The target was the MI domain of rat programmed cell death protein 4. The site combined several helices with their adjoining loops and the C-terminal end of the sequence.

Target sequence: AFEKTLTPIIQEYFEHGDTNEVAEMLRDLNLGEMKSGVPVLAVSLALEGKASHREMTSKLLSDLCGTVMSTNDVEKSFDKLLKDLPELALDTPRAPQLVGQFIARAVGDGILCNTYIDSYKG

Starting antibody Fv: VH: QITLKESGPTLVKPTQTLTLTCTFSGFSLDTVVERVSWIRQPPGKALEWLASIGVNDLSANNPSLKSRLTVTKDTSKNQVVLTMTNMDPVDTATYYCARMTTGLYEPAKLDIWGQGTLVTVSS VL: DIQMTQSPSSLSTSVGDRVTITCRASQDIDDAVAWYQQKPGKAPKLLIYAADNLESGVASRFSGSGSGTDFTFTISSLQPEDVATYFCQQDQRAPWTFGQGTKLEIK

Co-folded model of the target and the binder:
Amino acid sequence: AFEKTLTPIIQEYFEHGDTNEVAEMLRDLNLGEMKSGVPVLAVSLALEGKASHREMTSKLLSDLCGTVMSTNDVEKSFDKLLKDLPELALDTPRAPQLVGQFIARAVGDGILCNTYIDSYKG
Amino acid sequence: QITLKESGPTLVKPTQTLTLTCTFSGFSLDTVVERVSWIRQPPGKALEWLASIGVNDLSANNPSLKSRLTVTKDTSKNQVVLTMTNMDPVDTATYYCARMTTGLYEPAKLDIWGQGTLVTVSS
Amino acid sequence: DIQMTQSPSSLSTSVGDRVTITCRASQDIDDAVAWYQQKPGKAPKLLIYAADNLESGVASRFSGSGSGTDFTFTISSLQPEDVATYFCQQDQRAPWTFGQGTKLEIK
């Protein structure tokens, strides 16, 4: 249900790049504690797509953080992505590399602190 | 020194189940950084990925063969086992196991391969 | 599935010549291409990964380039020991797929 509702929203975003429309749709859904699932789904879908979709996902996270999501929501998202890496890597062999790039970008955008990855035990 | 070696029968009859073992050393499968993959090559033909297995016993199989393939591991023995059911002469190939590495900030690569074992499927 | 179409299927040339082999993916795979060398009766040997990265211990005459759908593998000056079959492979997405191979010979 969560994925069925949000997947079309993220796929539409990949077509048109309007982060404000995504933010509006997410406010209307009133996700509560499920907010951290949005970056997880967006990154997971971007792993299947082209480099442009991955850039758009990083921009989306930066725009959503501080508006519809807190930095804590985004940290929970990356905790989940790192936990899921063994499963992600089955379909996308380079998923660890790509998730690492998303984390580096989020640090550069000020969403994550520069020591976030130090605790990861791969 | 990182090594992988395939072992198992070299001749099976049609409809039988093939079991191949990959014994490896110099690395482990307890993080996402390494996986072991099975890849086959029919004589004179292209390589075909069969399956991979990694941390938490998580595995993936080529969808075209999914119902026929099982891959498991035994971490205490550093072994990965491929089981392939209902063998047919078209499955005659050299079967390889290989290490795949990846990591945060590191591209994926299949860097170390076993020598391969030829499996002939014939009556 | 992502198909990898490799050309030429065979090539005969002289020691010292520049060799170029191409590989085309059926969809955009970014830089997720590897190139392998395989000699008769031997396992493939990784030469190039992520389109243009030379594997450690591989001679510098080997190189790769490309992104998206079109990829090129080059031997700058062919040596006698380079007689082999060469394969491209995509690792963007499972199932991983390989090119049909290019058999390289010295005339």
């Amino acid at each position: 249900a969560f994925e069925k509702t949000l997947t079309p929203i993220i796929q539409e975003y990949f077509e048109h790049g309007d982060t404000n429309e995504v933010a509006e749709m997410l406010r209307d859904l009133n996700l509560g504690e499920m907010k951290s699932g949005v970056p997880v789904l967006a990154v997971s879908l971007a792993l299947e797509g082209k480099a442009s979709h991955r850039e758009m996902t990083s921009k989306l996270l930066s725009d959503l953080c501080g508006t519809v999501m807190s930095t804590n929501d985004v940290e929970k998202s990356f905790d989940k992505l790192l936990k899921d890496l063994p499963e992600l890597a089955l379909d996308t062999p380079r998923a660890p590399q790509l998730v690492g790039q998303f984390i580096a970008r989020a640090v550069g955008d000020g969403i994550l602190c520069n020591t976030y990855i130090d605790s990861y035990k791969g | 020194q990182i090594t992988l070696k395939e072992s198992g029968p070299t001749l099976v009859k049609p409809t039988q189940t093939l079991t191949l073992t990959c014994t490896f050393s110099g690395f482990s499968l307890d993080t996402v950084v390494e996986r072991v993959s099975w890849i086959r090559q029919p004589p004179g033909k292209a390589l075909e990925w069969l399956a991979s297995i990694g941390v938490n016993d998580l595995s993936a199989n080529n969808p075209s063969l999914k119902s026929r393939l099982t891959v498991t591991k035994d971490t205490s023995k550093n072994q990965v086992v491929l089981t392939m059911t209902n063998m047919d002469p078209v499955d005659t190939a050299t079967y390889y196991c290989a290490r795949m590495t990846t990591g945060l900030y590191e591209p994926a690569k299949l860097d170390i391969w076993g020598q391969g074992t030829l499996v002939t499927v014939s009556s | 599935d992502i198909q990898m179409t490799q050309s030429p299927s065979s090539l005969s040339t002289s020691v010292g010549d520049r060799v170029t082999i191409t590989c085309r993916a059926s969809q955009d795979i970014d830089d997720a291409v590897a190139w392998y060398q395989q000699k008769p009766g031997k396992a493939p040997k990784l030469l190039i990964y992520a389109a243009d990265n030379l594997e450690s211990g591989v001679a510098s005459r080997f190189s790769g380039s490309g992104s998206g759908t079109d990829f090129t593998f080059t031997i700058s000056s062919l040596q006698p020991e380079d007689v082999a079959t060469y394969f491209c492979q995509q690792d963007q997405r499972a199932p991983w797929t390989f090119g049909q191979g290019t058999k390289l010979e010295i005339k």

Binder residues are marked HC (heavy chain) or LC (light chain), and unmarked residues belong to the target. Numbering is sequential along each chain and follows no antibody scheme. All structures were predicted, and every binding outcome was computed from them rather than measured.

## Variant 1: HC 105

With serine in place of HC Tyr105, predicted binding was unchanged. The CDR-H3 ring had rested against Gly100, whereas serine made no lasting contact, suggesting that this packing contributed little. The starting design remained the baseline.

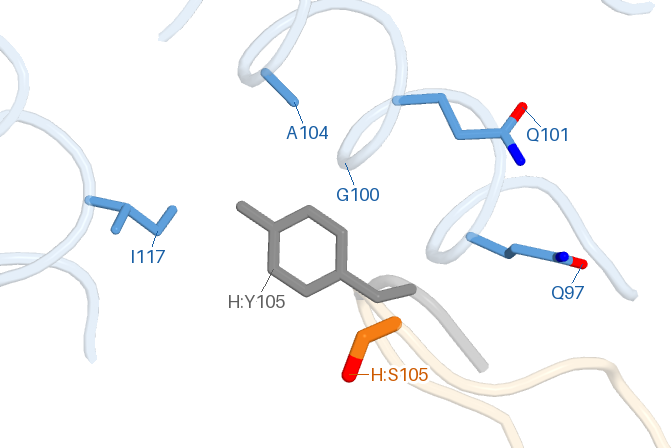
Serine (orange) in place of HC Tyr105 (gray), with target residues including Gly100 and Ile117 in blue. Throughout, dashed lines are the polar contacts of just the one model drawn; the discussion ignores those that don't recur across predictions.

## Variant 2: HC 33

Phenylalanine in place of HC Val33 greatly improved predicted binding. Valine had made no stable contact from this CDR-H1 position, but the ring reached Pro96, Tyr120 and Gly122, probably covering nonpolar surface beyond the shorter side chain's reach. This variant became the baseline.

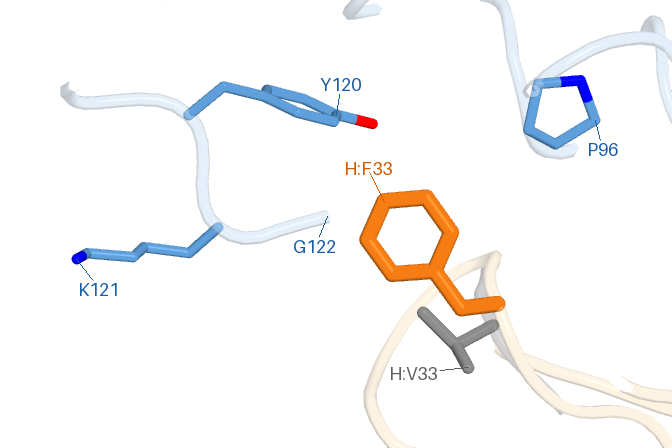
Phenylalanine in place of HC Val33, with Pro96, Tyr120, Lys121 and Gly122.

## Variant 3: LC 92

Lysine in place of LC Gln92 had a neutral predicted effect and was not kept. This CDR-L3 residue traded a hydrogen bond to Arg94 for one to the Gly49 backbone. Its positive charge also lay near Arg54, which may have offset any benefit.

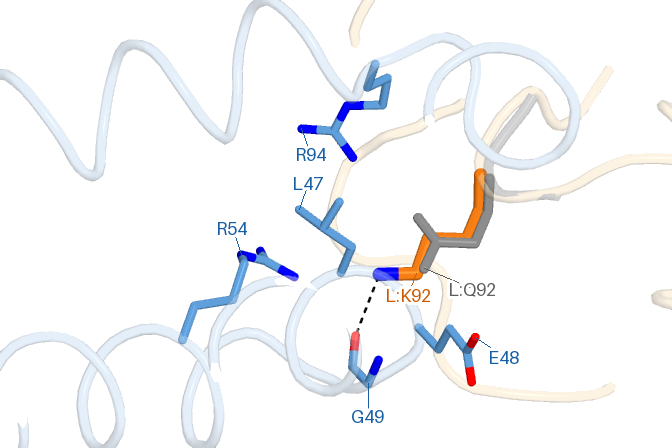
Lysine in place of LC Gln92, with Gly49, Arg54 and Arg94.

## Variant 4: HC 104 and LC 28

Tryptophan in place of HC Leu104, together with tyrosine in place of LC Asp28, was predicted to diminish binding. Tryptophan extended the CDR-H3 contacts to Leu82, Leu85 and Pro96, and the CDR-L1 tyrosine lay against Gly49 and Lys50. However, HC Phe33 lost Tyr120 and Gly122, possibly through crowding by the indole. Neither change was tested alone, and both were discarded.

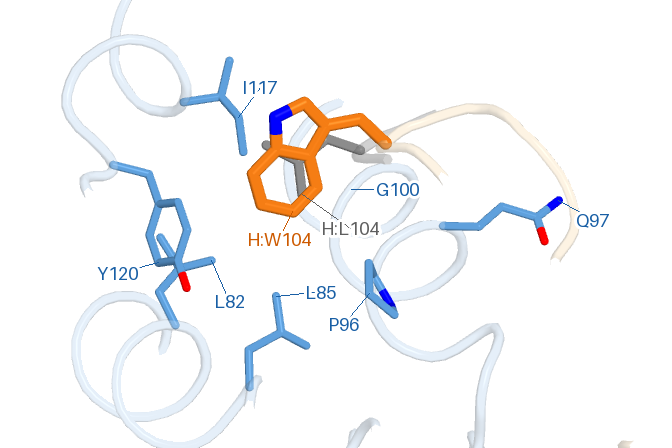
Tryptophan in place of HC Leu104, with Leu82, Leu85, Pro96 and Tyr120.

## Variant 5: HC 32 and HC 106

Combining isoleucine in place of HC Val32 with aspartate in place of HC Glu106 reduced predicted binding. Isoleucine gained packing with Tyr120 and Gly122 but lost valine's Pro96 contact and backbone hydrogen bond to Gly122. HC Phe33 lost Tyr120 and Gly122, suggesting competition between neighbours. Either acid at HC 106 only grazed Gln97. The baseline stood.

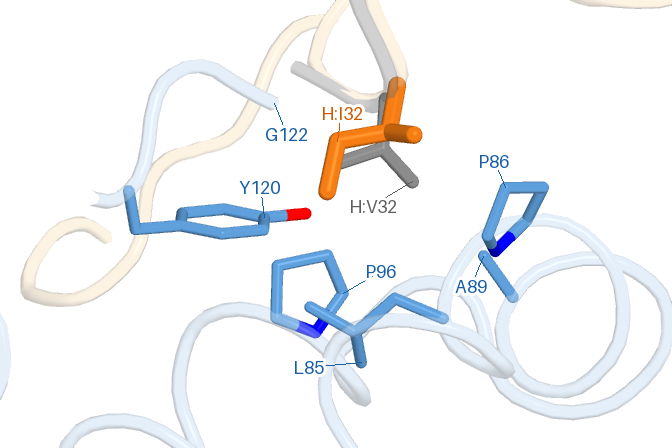
Isoleucine in place of HC Val32, with Leu85, Pro96, Tyr120 and Gly122.

## Variant 6: HC 102

For valine in place of HC Thr102, the predicted effect was slightly positive. Exchanging a hydroxyl for a methyl in CDR-H3 preserved contact with Pro96 and added Gln97, perhaps giving a closer fit. HC Leu104 gained Pro96, while HC Pro107 lost Gln97. The change was carried forward.

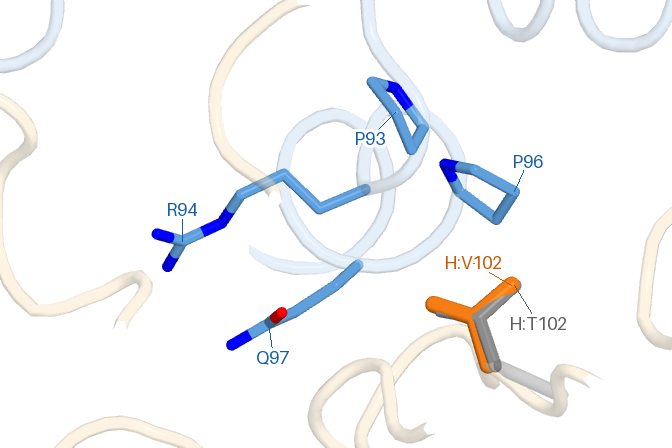
Valine in place of HC Thr102, with Pro96 and Gln97.

## Variant 7: LC 31

Glutamate in place of LC Asp31 left predicted binding unchanged. Both acids formed a salt bridge from CDR-L1 to Arg94, so the extra length apparently offered nothing. Aspartate was retained.

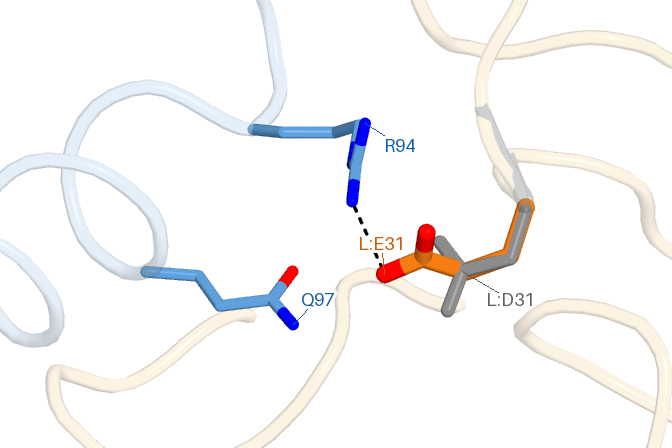
Glutamate in place of LC Asp31, with Arg94 and Gln97.

## Variant 8: HC 33 and LC 29

With tyrosine in place of both HC Phe33 and LC Ile29, the Fv was far less likely to bind, by the model. HC Tyr33 touched Pro96 instead of Tyr120 and Gly122, and HC Thr31 and HC Val32 lost contacts with Gly122. LC Tyr29 lost isoleucine's marginal contact with Arg94. The hydroxyl at HC 33 may have suited the nonpolar patch poorly, although added bulk in CDR-L1 could also have been responsible. Neither change was kept.

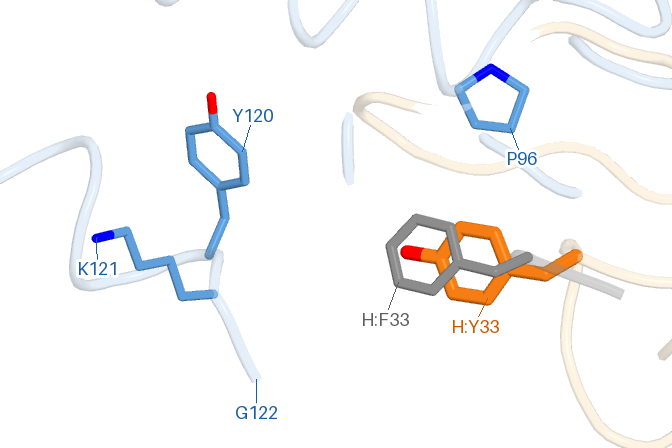
Tyrosine in place of HC Phe33, with Pro96, Tyr120 and Gly122.

## Variant 9: HC 102 and LC 96

Threonine in place of HC Val102, with leucine in place of LC Trp96, was predicted to boost binding, and the pair entered the baseline. Threonine reversed variant 6 and gave up packing with Gln97. The design thus differed from variant 2 only by the CDR-L3 leucine, pointing to that change as the source of the gain. Leucine merely brushed Pro93, where tryptophan had packed, while LC Asp30 gained packing with Arg94. These contacts did not readily explain the improvement.

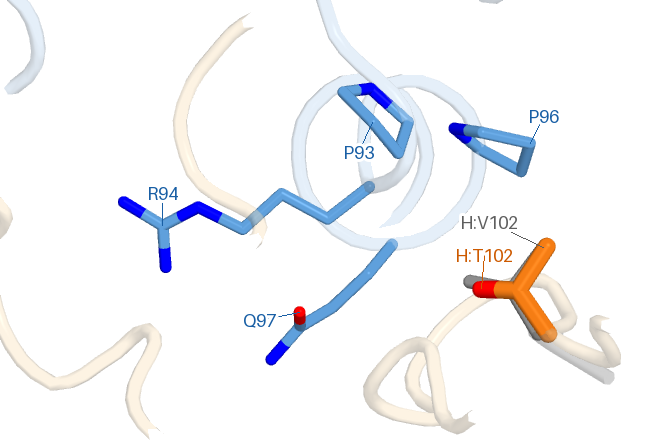
Threonine in place of HC Val102, with Pro93, Pro96 and Gln97.

## Variant 10: HC 106 and LC 91

Tyrosine in place of both HC Glu106 and LC Asp91 made no appreciable difference to predicted binding. HC 106 stayed at the fringe of Gln97. LC Tyr91 packed against Arg94, which aspartate had scarcely reached, but HC Ala108 lost that same partner, possibly an even exchange. Both changes were dropped.

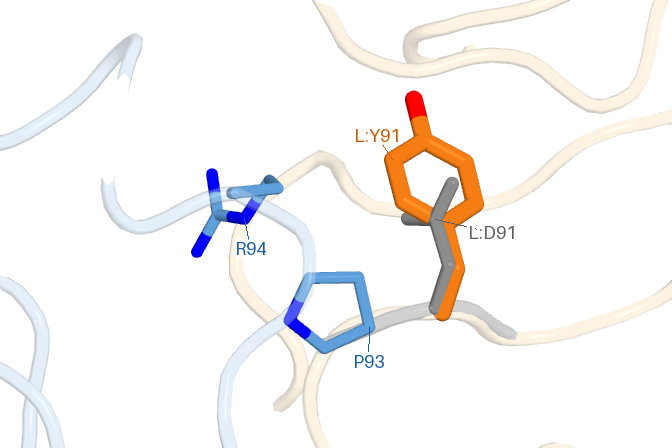
Tyrosine in place of LC Asp91, with Pro93 and Arg94.

## Variant 11: HC 30

Arginine in place of HC Asp30 left the Fv about as likely to bind, by the model. Both residues only skirted Gly122, so this CDR-H1 charge reversal was probably too peripheral to matter. It was not adopted.

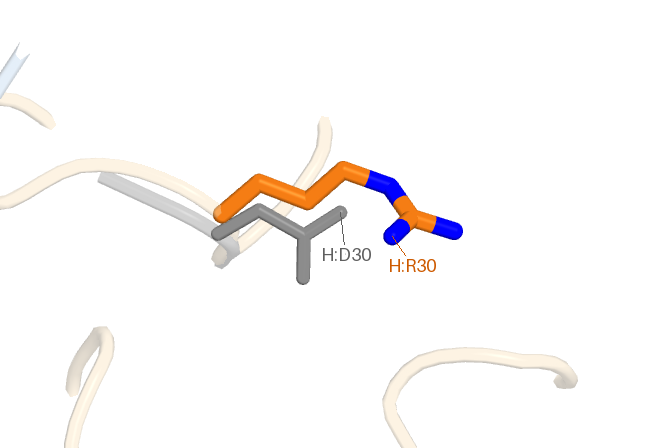
Arginine in place of HC Asp30, with no target residue close enough to be drawn.

## Variant 12: HC 31 and HC 32

Glutamine in place of HC Thr31 and leucine in place of HC Val32 together had a negative predicted effect. Glutamine lost faint contacts with Lys121 and Gly122. Leucine touched only Gly122, giving up the backbone hydrogen bond and valine's packing against Leu85, Pro86 and Pro96. HC Phe33 also lost Gly122. As in variant 5, a larger HC 32 seemed to fit poorly, though neither variant isolated it. The baseline was retained.

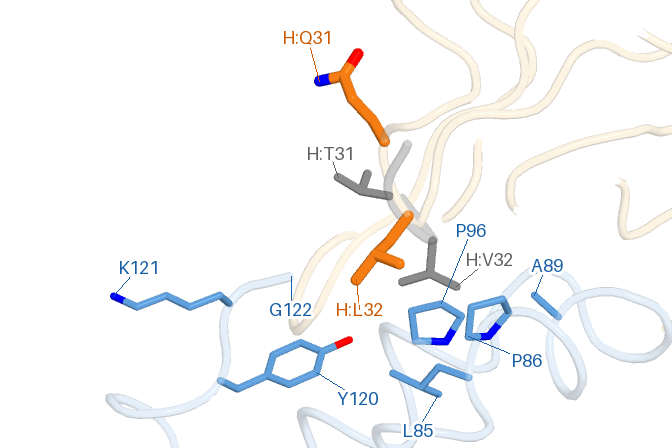
Glutamine in place of HC Thr31 and leucine in place of HC Val32, with Leu85, Pro86, Pro96 and Gly122.

## Variant 13: HC 105

With threonine in place of HC Tyr105, predicted binding held steady. Like serine, threonine lost the Gly100 contact without evident cost. HC Val32 also lost Pro96 and its hydrogen bond to Gly122, suggesting that these were dispensable too. Tyrosine stayed.

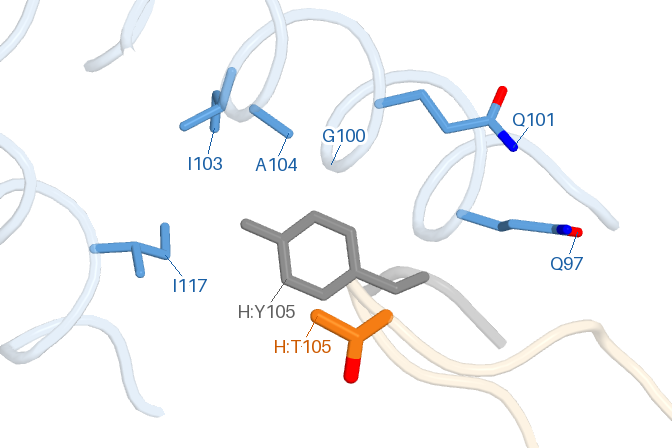
Threonine in place of HC Tyr105, with Gly100, Gln101 and Ile117.

## Variant 14: HC 107

Glutamine in place of HC Pro107 was predicted neither to boost nor to diminish binding, and was set aside. Hydrogen bonds to Arg94 and Gln97 replaced proline's packing with Gln97. The cost of desolvating the amide or loosening CDR-H3 may have balanced them.

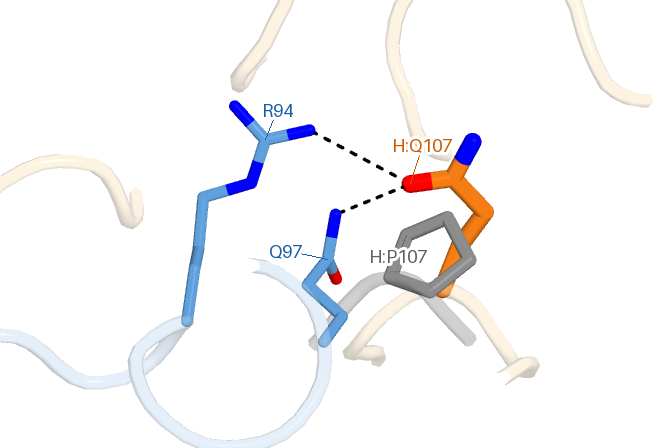
Glutamine in place of HC Pro107, with Arg94 and Gln97.

## Variant 15: HC 60

For tryptophan in place of HC Ala60, the predicted effect was neutral. Despite its size, the indole contacted only Leu90, as alanine had, so a methyl group appeared sufficient at this CDR-H2 position. Alanine remained.

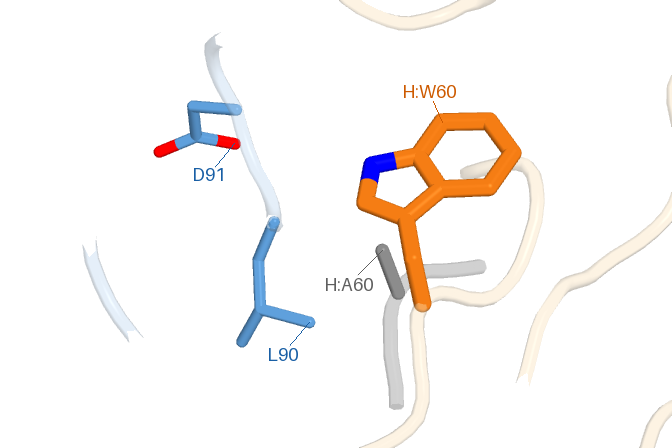
Tryptophan in place of HC Ala60, with Leu90 and Asp91.

## Variant 16: LC 94

Lysine in place of LC Ala94 did not shift predicted binding and was not kept. It preserved the packing and backbone hydrogen bond between CDR-L3 and Asp91 and added a salt bridge to that residue. Competition from water may have limited the ion pair's value.

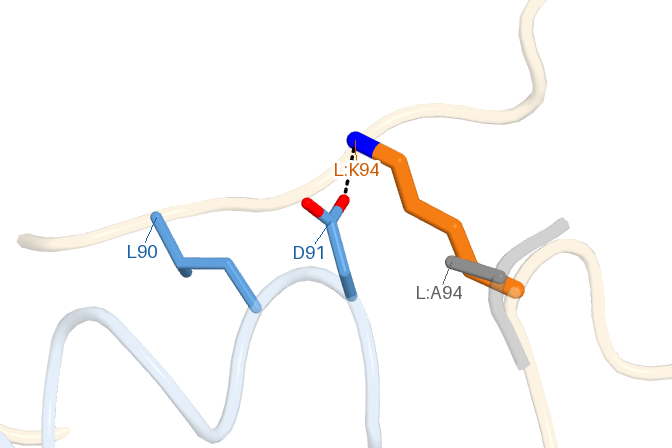
Lysine in place of LC Ala94, with Leu90 and Asp91.

## Variant 17: HC 103

Tyrosine in place of HC Gly103 left predicted binding unchanged. Glycine's backbone hydrogen bond to Gln97 disappeared, and the ring hardly reached Pro96 or Gln97. New contacts between HC Arg35 and Pro93 may have compensated. The baseline stayed as it was.

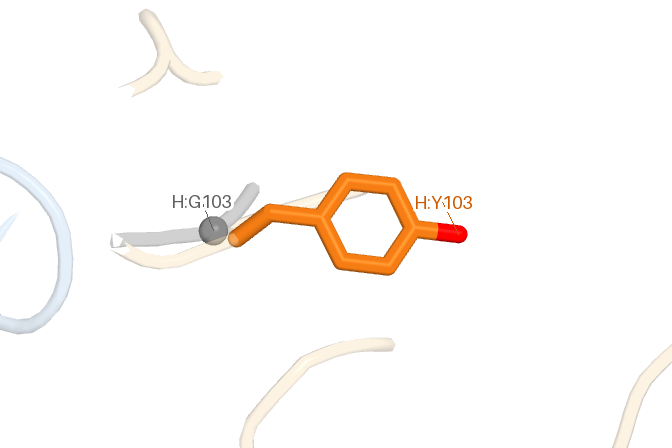
Tyrosine in place of HC Gly103, with no target residue close enough to be drawn.

## Best design and target preferences

Variant 9 ranked highest, with predicted binding greatly improved over the start. It carried phenylalanine in place of HC Val33 and leucine in place of LC Trp96.

Final Fv: VH: QITLKESGPTLVKPTQTLTLTCTFSGFSLDTVFERVSWIRQPPGKALEWLASIGVNDLSANNPSLKSRLTVTKDTSKNQVVLTMTNMDPVDTATYYCARMTTGLYEPAKLDIWGQGTLVTVSS VL: DIQMTQSPSSLSTSVGDRVTITCRASQDIDDAVAWYQQKPGKAPKLLIYAADNLESGVASRFSGSGSGTDFTFTISSLQPEDVATYFCQQDQRAPLTFGQGTKLEIK

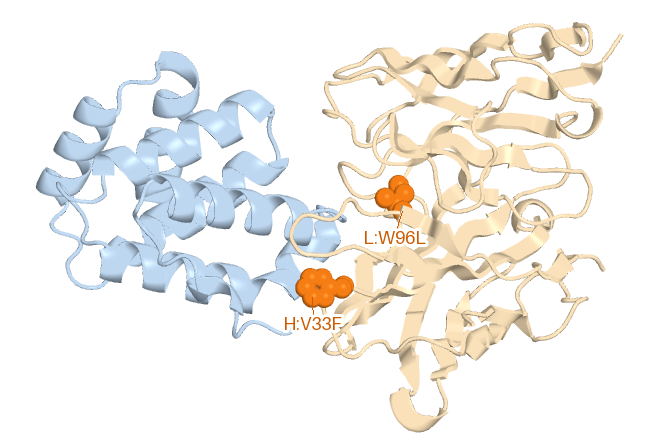
The final complex, with the target pale blue, the binder pale orange and side chains differing from the start as orange spheres.

The predictions favored nonpolar heavy-chain packing, above all phenylalanine at HC 33 against Pro96, Tyr120 and Gly122. Nearby, a compact valine at HC 32 covered Leu85 and Pro86, and leucine at HC 104 covered Gly100, Ile117 and Tyr120. The light chain supplied the charge complement, with an acid at LC 30 pairing with Arg54 and Arg94 and either acid at LC 31 pairing with Arg94. Leucine was preferred to tryptophan at LC 96, beside Pro93.

Extra polar bonds at HC 107 or LC 94 and large rings at HC 60 or HC 105 brought no predicted advantage. The predictions argued against enlarging HC 32, HC 33 or HC 104 beyond valine, phenylalanine and leucine, respectively, although each such change was tested alongside another. Every variant with reduced predicted binding lost the contact between HC 33 and Gly122, so the favored designs left that ring room to sit against the target.